The target is an ArsR family transcriptional regulator from Methanomicrobiales.

Target sequence: MTHSDDQSGYHRSEWRKISQDLTGREIVYFISGSPDGVRETKIKSFMHDVFRFSFSGSIEPHLEKIEKDGLISKETTRSGARIWHANHDKVIEMVTNELDEMKYREKELRELHAFLINTYGD

Starting nanobody (numbered sequentially, not by an antibody scheme): QVQLQESGGGLVQAGGSLRLSCAASGTISGFANMGWYRQAPGKEREFVATINYGGSTRYADSVKGRFTISRDNAKNTVYLQMNSLKPEDTAVYYCAVSRRFFGPPEYWGQGTQVTVSS

In silico complex, binder last:
């Protein structure tokens, strides 16, 4: 999956993680919500059905990008089918970091909001 | 953008069965999560069951073993098979769906009444 942005740099660098990659995030969530793993063909169908996204070629390079981040791994069955599993410890770490970043952003916005009300809201 | 049409509610004697259906139509052809909630008179809406796109299910303890949730992704429809019904199952049952695997439902149906007589 390539992004469709015009230029890099208008987003802060801490936003480039999996949370900025909507398709990658939902794929990780699908796999994480499937204790027995998920077949590649089902992931492809999910992306088409829910997000109207179709891969122009094989989905495997997109999954391998996520695998490089340590979030998922593949298993090949005796029949040759590929099943993707979540690395639960790594996904937990990622979600924990996201929760911490959201808490920080909330505090930042609350301070800005209070300043604006105090300065201009009379 | 999404219309949820529930069906299958009605009046049934205790010990009986009902099957609820909820078909989704509109611009969204699939959901990561589909589920059922219910609200009895004077009570808050409560979780009943959910099923994700991969087929993994969760149930409230009060219905586990008696209710079975299923979905047909091609029809964009979710079902609730309710067996061994009890008077305390009497409620308005709501279908709910989301494009996200986790988090609160995005879309809700209008509800269908289920009444279980003794």
């Amino acid at each position: 999956m390539t992004h469709s942005d015009d230029q890099s740099g208008y987003h802060r660098s801490e936003w480039r993680k999996i949370s900025q990659d909507l398709t990658g995030r939902e794929i990780v969530y699908f796999i994480s919500g499937s204790p027995d793993g998920v077949r590649e063909t089902k992931i492809k169908s999910f992306m088409h059905d829910v997000f109207r996204f179709s891969f122009s070629g094989s989905i495997e390079p997109h999954l391998e990008k996520i695998e490089k981040d340590g979030l998922i791994s593949k298993e090949t069955t005796r029949s040759g089918a590929r099943i993707w599993h979540a690395n639960h410890d790594k996904v937990i770490e990622m979600v924990t970091n996201e929760l911490d970043e959201m808490k920080y952003r909330e505090k930042e916005l609350r301070e800005l909001h209070a300043f604006l009300i105090n300065t201009y809201g009379d | 953008q999404v219309q949820l049409q529930e069906s299958g509610g009605g009046l049934v004697q205790a010990g009986g069965s009902l099957r609820l259906s909820c078909a989704a139509s509109g611009t969204i052809s699939g959901f990561a999560n589909m589920g059922w909630y219910r609200q009895a008179p004077g009570k808050e809406r409560e979780f009943v069951a959910t099923i994700n796109y991969g087929g993994s299910t969760r149930y409230a303890d009060s219905v586990k073993g008696r209710f079975t949730i299923s979905r047909d992704n091609a029809k964009n429809t979710v079902y609730l098979q309710m067996n061994s019904l009890k008077p305390e199952d009497t409620a308005v049952y709501y279908c709910a769906v989301s494009r996200r695997f986790f988090g609160p439902p995005e879309y809700w149906g209008q509800g269908t009444q289920v009444t279980v007589s003794s």

All structures and binding changes here are computed predictions, not measurements.

## Design 1

The binder's Gly30 makes a backbone-to-backbone hydrogen bond with target Asp49, and its Arg99 rests against target Val50. Do G30A and R99Q together give better predicted affinity than the starting design?

No, far poorer. No reliable bound arrangement emerges, so neither swap can be singled out. The starting design remains the current lead.

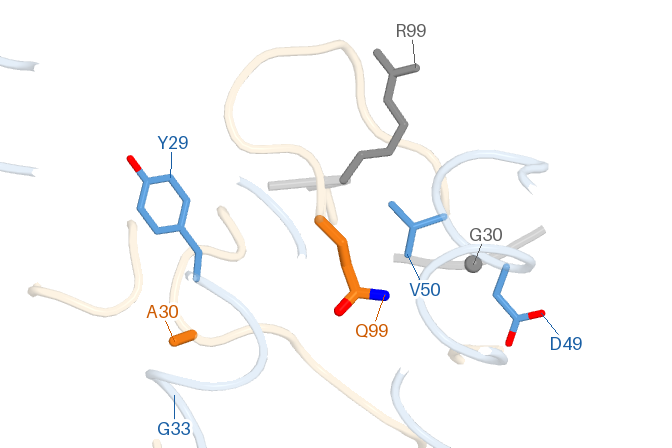
G30A and R99Q near target Asp49 and Val50, with old side chains gray, new ones orange and target residues blue. Throughout, dashed lines are the polar contacts of just the one model drawn; a bond that most other predictions lack is treated as absent in the text.

## Design 2

In CDR3, binder Phe102 lies against target Tyr29. Would the F102I variant be predicted to lose grip?

Yes, its modelled grip loosens, and its placement becomes uncertain. Isoleucine is still hydrophobic, but its branched shape probably fits the tyrosine less well than a flat ring does.

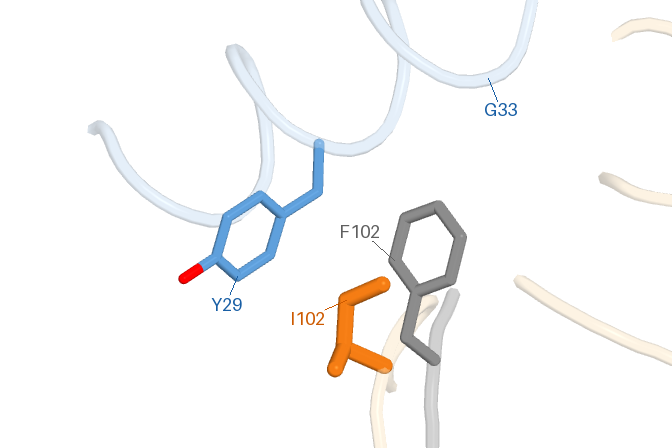
F102I beside target Tyr29 and Gly33.

## Design 3

Binder Gly30 and Ser56 hydrogen-bond to the target backbone at Asp49 and Gly33, respectively. Would you expect G30S with S56R to loosen the hold?

Yes, the predicted hold is much looser, with no dependable pose. Both swaps add bulk close to the target's backbone, so crowding at either site is possible.

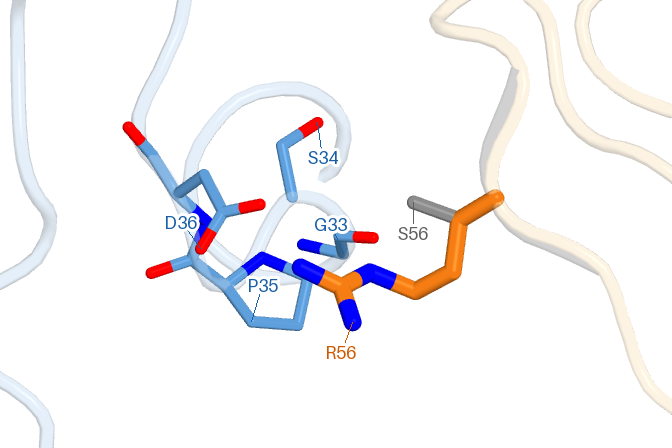
S56R overlaid on the earlier pose, near target Gly33, Ser34 and Pro35.

## Design 4

Binder Gly30 bonds to target Asp49, while binder Arg100 forms a salt bridge with target Glu26 near the like-charged Arg25. Does G30A with R100S help or harm predicted binding?

Neither, really, and the current lead stays. Ala30 only grazes target Asp49 and Val50, and Ser100 makes no lasting contact. Relief from charge repulsion may offset the lost bonds.

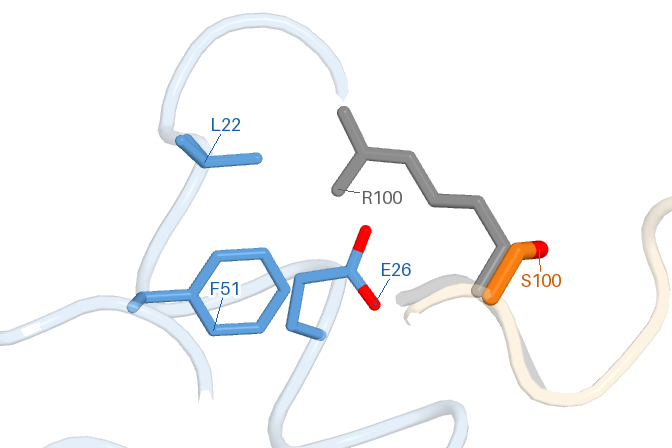
R100S with target Leu22, Glu26 and Phe51.

## Design 5

In CDR2, binder Tyr53 nestles among target Phe30, Lys42, Ser45, Phe46 and Asp49, hydrogen-bonding to Asp49 and the Ser45 backbone. Suppose Y53W were introduced: what would happen to binding?

It is predicted to weaken. Trp53 touches target Phe30, Phe46, Asp49 and Val50 but loses both hydrogen bonds. The larger ring, lacking a hydroxyl, seems less suited to this partly polar site between helices.

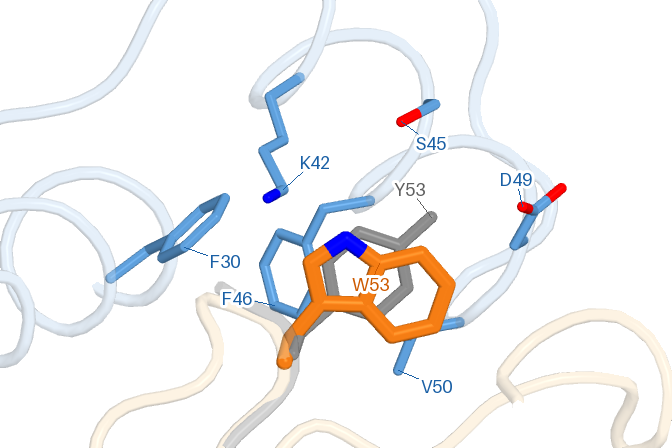
Y53W among target Phe30, Ser45, Phe46 and Asp49.

## Design 6

Binder Phe31 only brushes target Val50, whereas Tyr53 fills the site around target Phe30 and Phe46. What happens if we go with F31G and Y53S?

Predicted binding gets far weaker, and no convincing complex forms. Serine is probably too small to replace the ring, and glycine may also make CDR1 floppier.

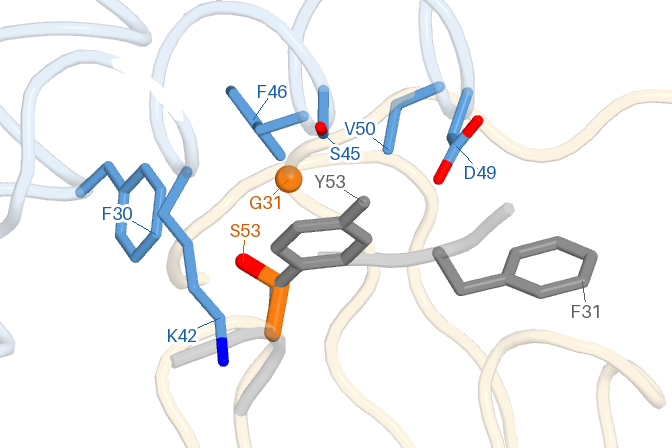
F31G and Y53S overlaid on the earlier pose, near target Phe30, Phe46 and Val50.

## Design 7

Binder Gly30 and Tyr53 both hydrogen-bond to target Asp49. Do G30R and Y53W give better predicted affinity than the current lead?

No, much poorer, and the binder cannot be placed reliably. Y53W was already unfavorable alone; a long arginine may add crowding despite the opposite charge nearby.

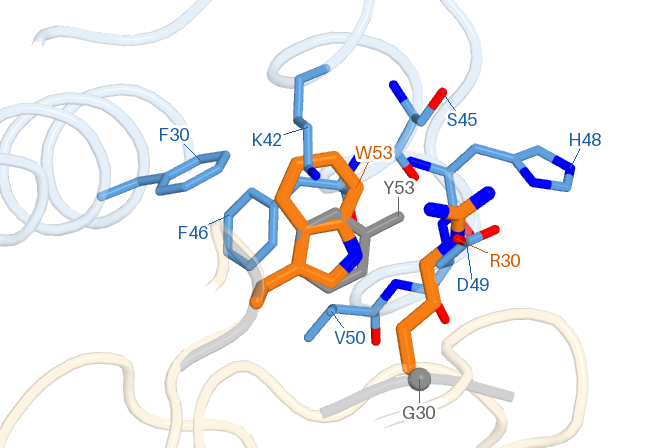
G30R and Y53W overlaid on the earlier pose, near target Phe46, His48 and Asp49.

## Design 8

The swaps G30D and Y53F alter the same two partners of target Asp49. Would this variant lose grip?

Yes, its predicted grip loosens greatly, leaving no trustworthy pose. Phenylalanine lacks the hydrogen-bonding hydroxyl, and aspartate may repel target Asp49. Either could be responsible.

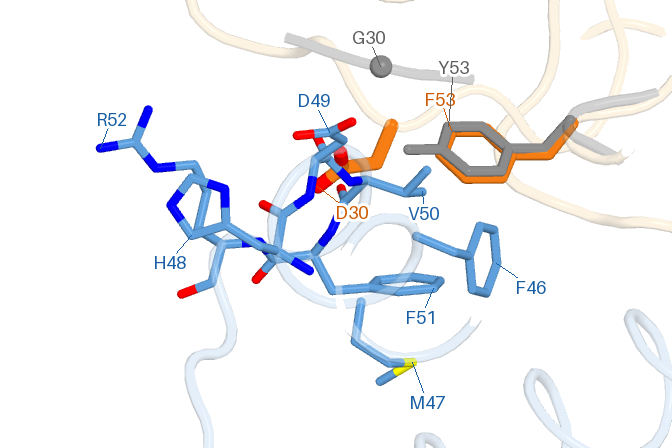
G30D and Y53F overlaid on the earlier pose, near target Phe46, Asp49 and Val50.

## Design 9

Binder Ser56 bonds to the backbone of target Gly33, and binder Arg99 leans on target Val50. Would you expect S56E with R99K to loosen the hold?

No, the predicted hold tightens, and this becomes the current lead. Glu56 meets target Pro35, and Lys99 keeps the Val50 contact. Binder Ile28 and Tyr53 gain contacts with target Arg52 and Val50, respectively, while binder Asn52 loses its bond to target Gly33. Broader packing may explain the gain, though neither swap can claim it alone.

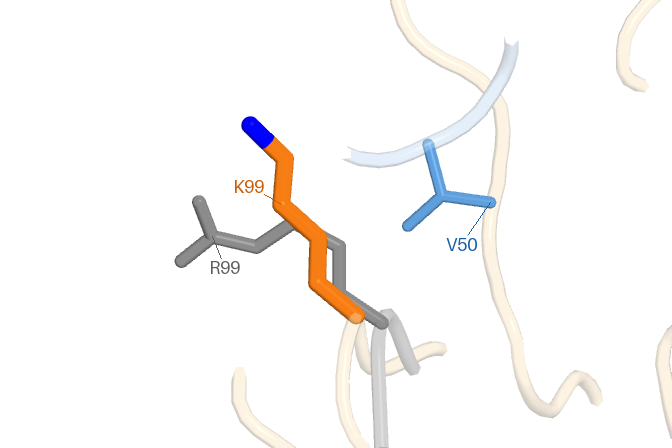
R99K beside target Val50.

## Design 10

Binder Lys99 and Phe102 contact target Val50 and Tyr29, respectively. Does K99L with F102Q help or harm?

It harms predicted binding severely, and no clear docking emerges. Trading the aromatic ring for a polar amide is a plausible cause, given F102I, but leucine may contribute.

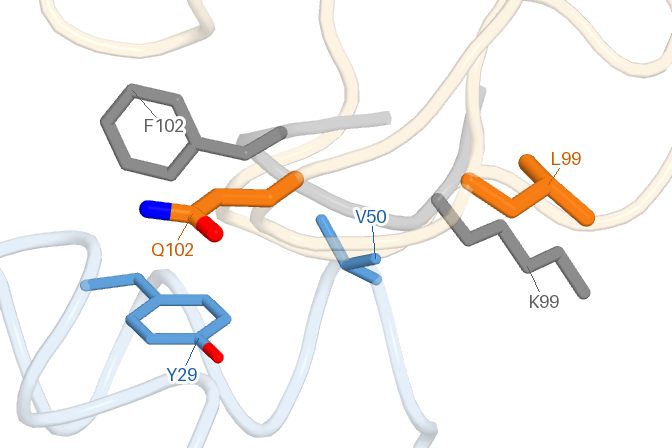
K99L and F102Q overlaid on the earlier pose, with target Tyr29 and Val50.

## Design 11

Binder Ile28 touches target Arg52. Binder Phe101 sits against target Tyr29, Phe30 and Phe46, its backbone bonding to Glu26. Suppose I28F and F101R were introduced: how would binding respond?

It is predicted to weaken sharply, with no reliable pose. Arginine's charge may be unwelcome in that aromatic patch, or Phe28 may fit poorly.

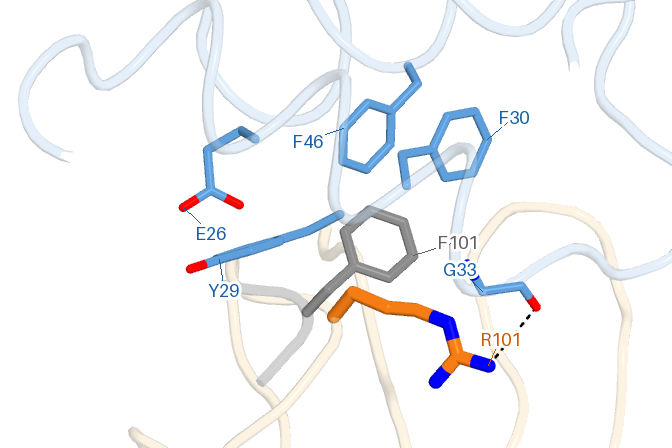
F101R near target Glu26, Tyr29, Phe30 and Phe46.

## Design 12

Binder Phe101 still contacts target Tyr29, Phe30, Phe46 and Glu26 in the current lead. What happens if we go with F101S?

Predicted binding improves, and the swap is carried forward. Ser101 touches only target Tyr29, but binder Asn52 gains a hydrogen bond to target Ser34, and binder Phe102 reaches target Gly33. The smaller residue may let the surrounding loops settle better.

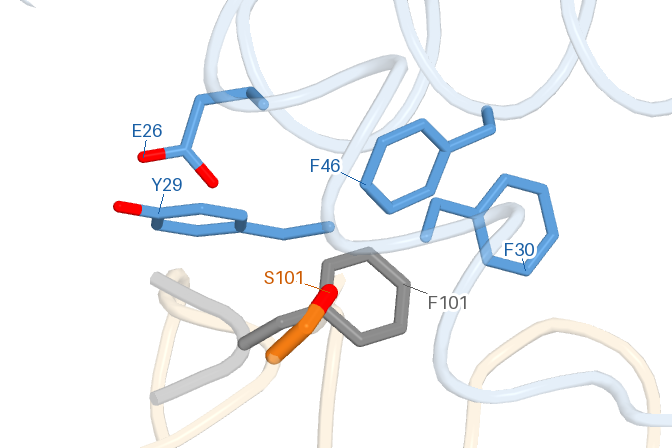
F101S near target Glu26, Tyr29, Phe30 and Phe46.

## Design 13

Binder Tyr53 bonds to target Ser45 and Asp49, and binder Ser101 touches target Tyr29. Do Y53W and S101F give better predicted affinity than the current lead?

No, far poorer. Trp53 keeps a bond to Asp49 but not Ser45. Phe101 recovers its old contacts, while the newly gained ones with target Ser34 and Gly33 vanish. Both swaps probably cost something, since each residue fared worse in a single-swap comparison.

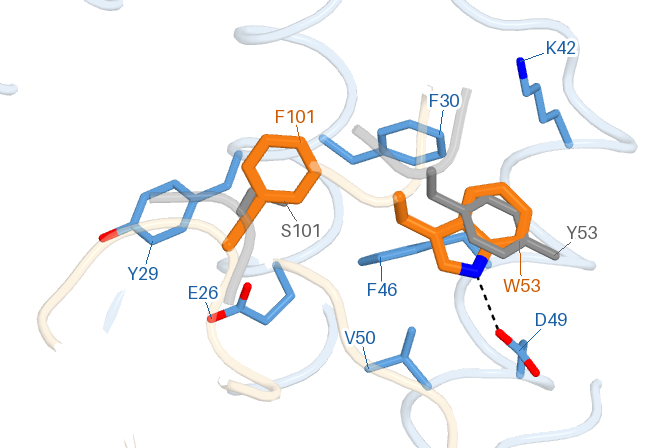
Y53W and S101F among target Tyr29, Phe30, Phe46 and Asp49.

## Design 14

Binder Tyr53 lies against target Phe30 and Phe46, and binder Phe102 covers target Tyr29 and Gly33. Would a variant with Y53K and F102D lose grip?

Yes, its computed grip loosens drastically, and its position is unresolved. Putting charges in place of both rings probably spoils their largely nonpolar packing.

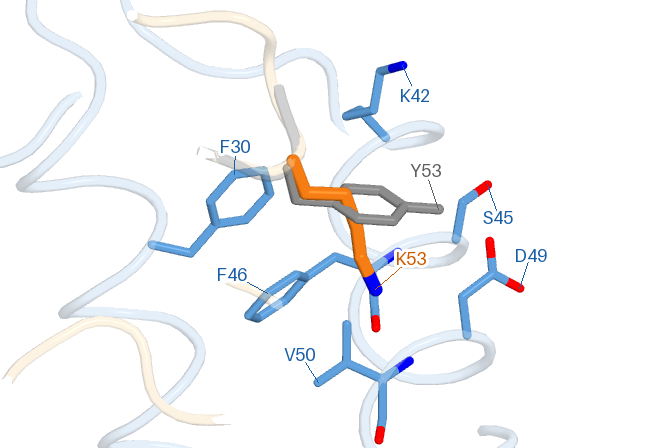
Y53K overlaid on the earlier pose, near target Phe30, Lys42, Phe46 and Asp49.

## Design 15

Binder Gly30 bonds to target Asp49, and binder Phe102 spans target Tyr29 and Gly33. Would you expect G30D with F102L to loosen the hold?

Yes, the predicted loss is large. Asp30 keeps the backbone bond but presses its negative charge against Asp49, and Leu102 reaches only Tyr29. These drawbacks apparently outweigh new contacts from binder Glu56 and Lys99 to target Ser34 and Phe51, respectively.

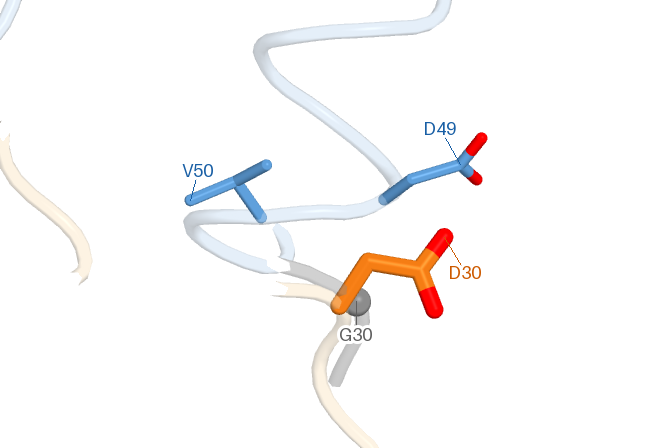
G30D beside target Asp49 and Val50.

## Design 16

Binder Tyr53 bonds to target Ser45 and Asp49, and binder Lys99 rests on target Val50. Does Y53W with K99R help or harm?

It harms predicted binding greatly. Both positions keep their packing, and Trp53 bonds to Ser45 but not Asp49. Binder Ser29 gains a bond to the Asp49 backbone, while binder Ile28 leaves target Arg52. The losses may matter, but they hardly explain so large a drop.

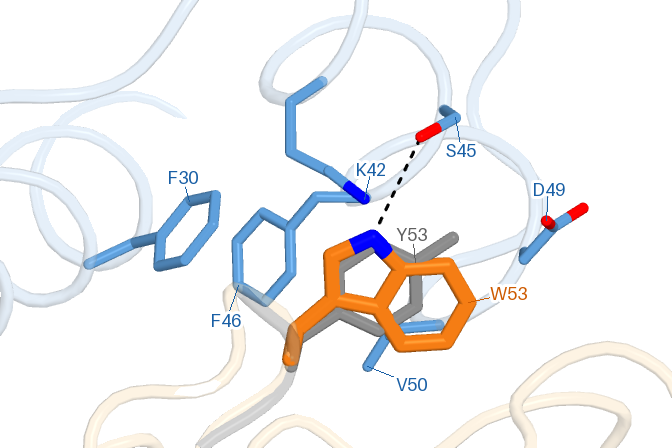
Y53W among target Ser45, Phe46, Asp49 and Val50.

## Design 17

Binder Glu56 lies against target Pro35, while binder Arg58 has no persistent target contact. Suppose E56S and R58K were introduced: what would binding do?

It is predicted to improve, making this the current lead. The restored Ser56 only skims target Gly33, Ser34 and Pro35, and Lys58 finds no steady partner. These contacts do not explain the gain or show which swap supplies it.

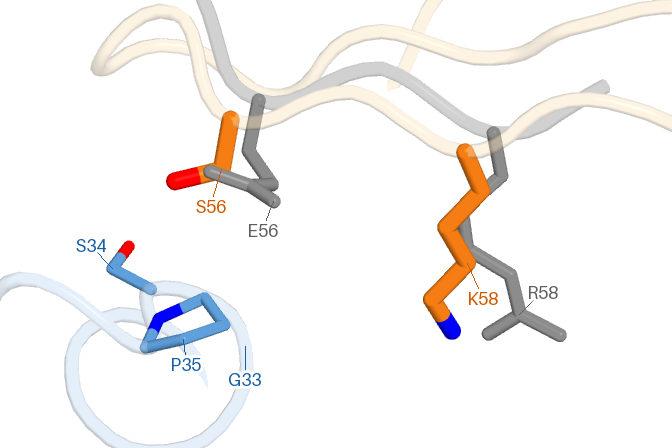
E56S and R58K with target Gly33, Ser34 and Pro35.

## Design 18

In the current lead, binder Tyr53 bonds to target Asp49, and both it and Lys99 touch target Val50. What happens if we go with Y53W and K99R here?

Predicted binding gets weaker. Trp53 bonds to target Ser45 instead of Asp49 and loses Lys42, while Arg99 merely brushes Val50 and Phe51. Binder Ser29 and Ser56 gain contacts with target Asp49 and Ser34, respectively, but binder Ile28 loses target Arg52. Tryptophan again seems a poorer fit, though arginine may share the cost.

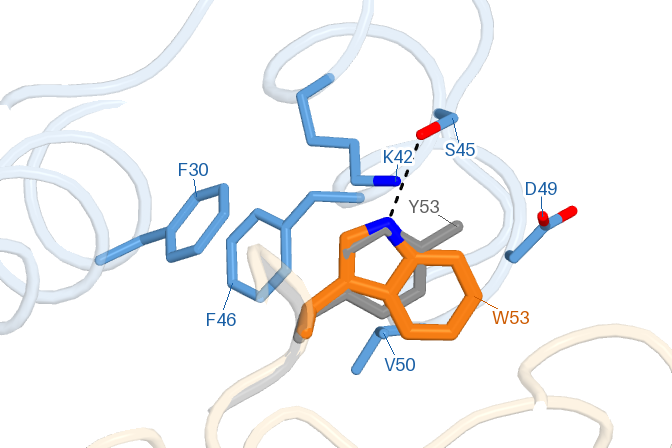
Y53W among target Lys42, Ser45, Phe46 and Asp49.

## What the predictions favor

The best overall is design 17, which differs from the start by R58K, R99K and F101S and is predicted to bind far better.

Final sequence: QVQLQESGGGLVQAGGSLRLSCAASGTISGFANMGWYRQAPGKEREFVATINYGGSTKYADSVKGRFTISRDNAKNTVYLQMNSLKPEDTAVYYCAVSKRSFGPPEYWGQGTQVTVSS

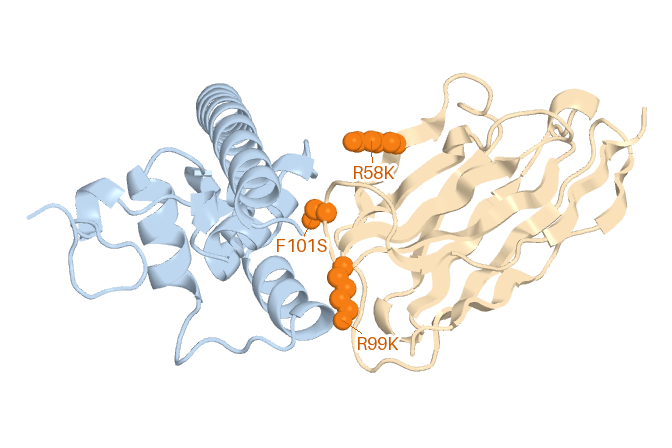
The final complex, with the target pale blue, the binder pale orange and side chains that differ from the start as orange spheres.

The predictions favor tyrosine at binder position 53, with its ring against target Phe30 and Phe46 and a hydrogen bond to Asp49. Every design replacing it fares worse, although only tryptophan is tested alone. In CDR1, they favor Gly30 for its backbone bond to target Asp49, with Ile28 on target Arg52 and Ala32 on target Phe46. Alanine at position 30 appears tolerable in one pairing.

In CDR3, they favor a small serine at 101 beside an aromatic Phe102, both meeting target Tyr29. Lys99 rests on target Val50, though its benefit is never isolated, and the Arg100 salt bridge appears dispensable. In CDR2, Asn52 supplies hydrogen bonds to target Gly33 and Ser34, while Ser56 and Lys58 are supported only as a pair.

The predictions argue against tryptophan at binder position 53, phenylalanine at 101 and loss of the ring at 102. With less certainty, because those swaps come in pairs, they also discourage charged side chains at 30, 53, 101 and 102.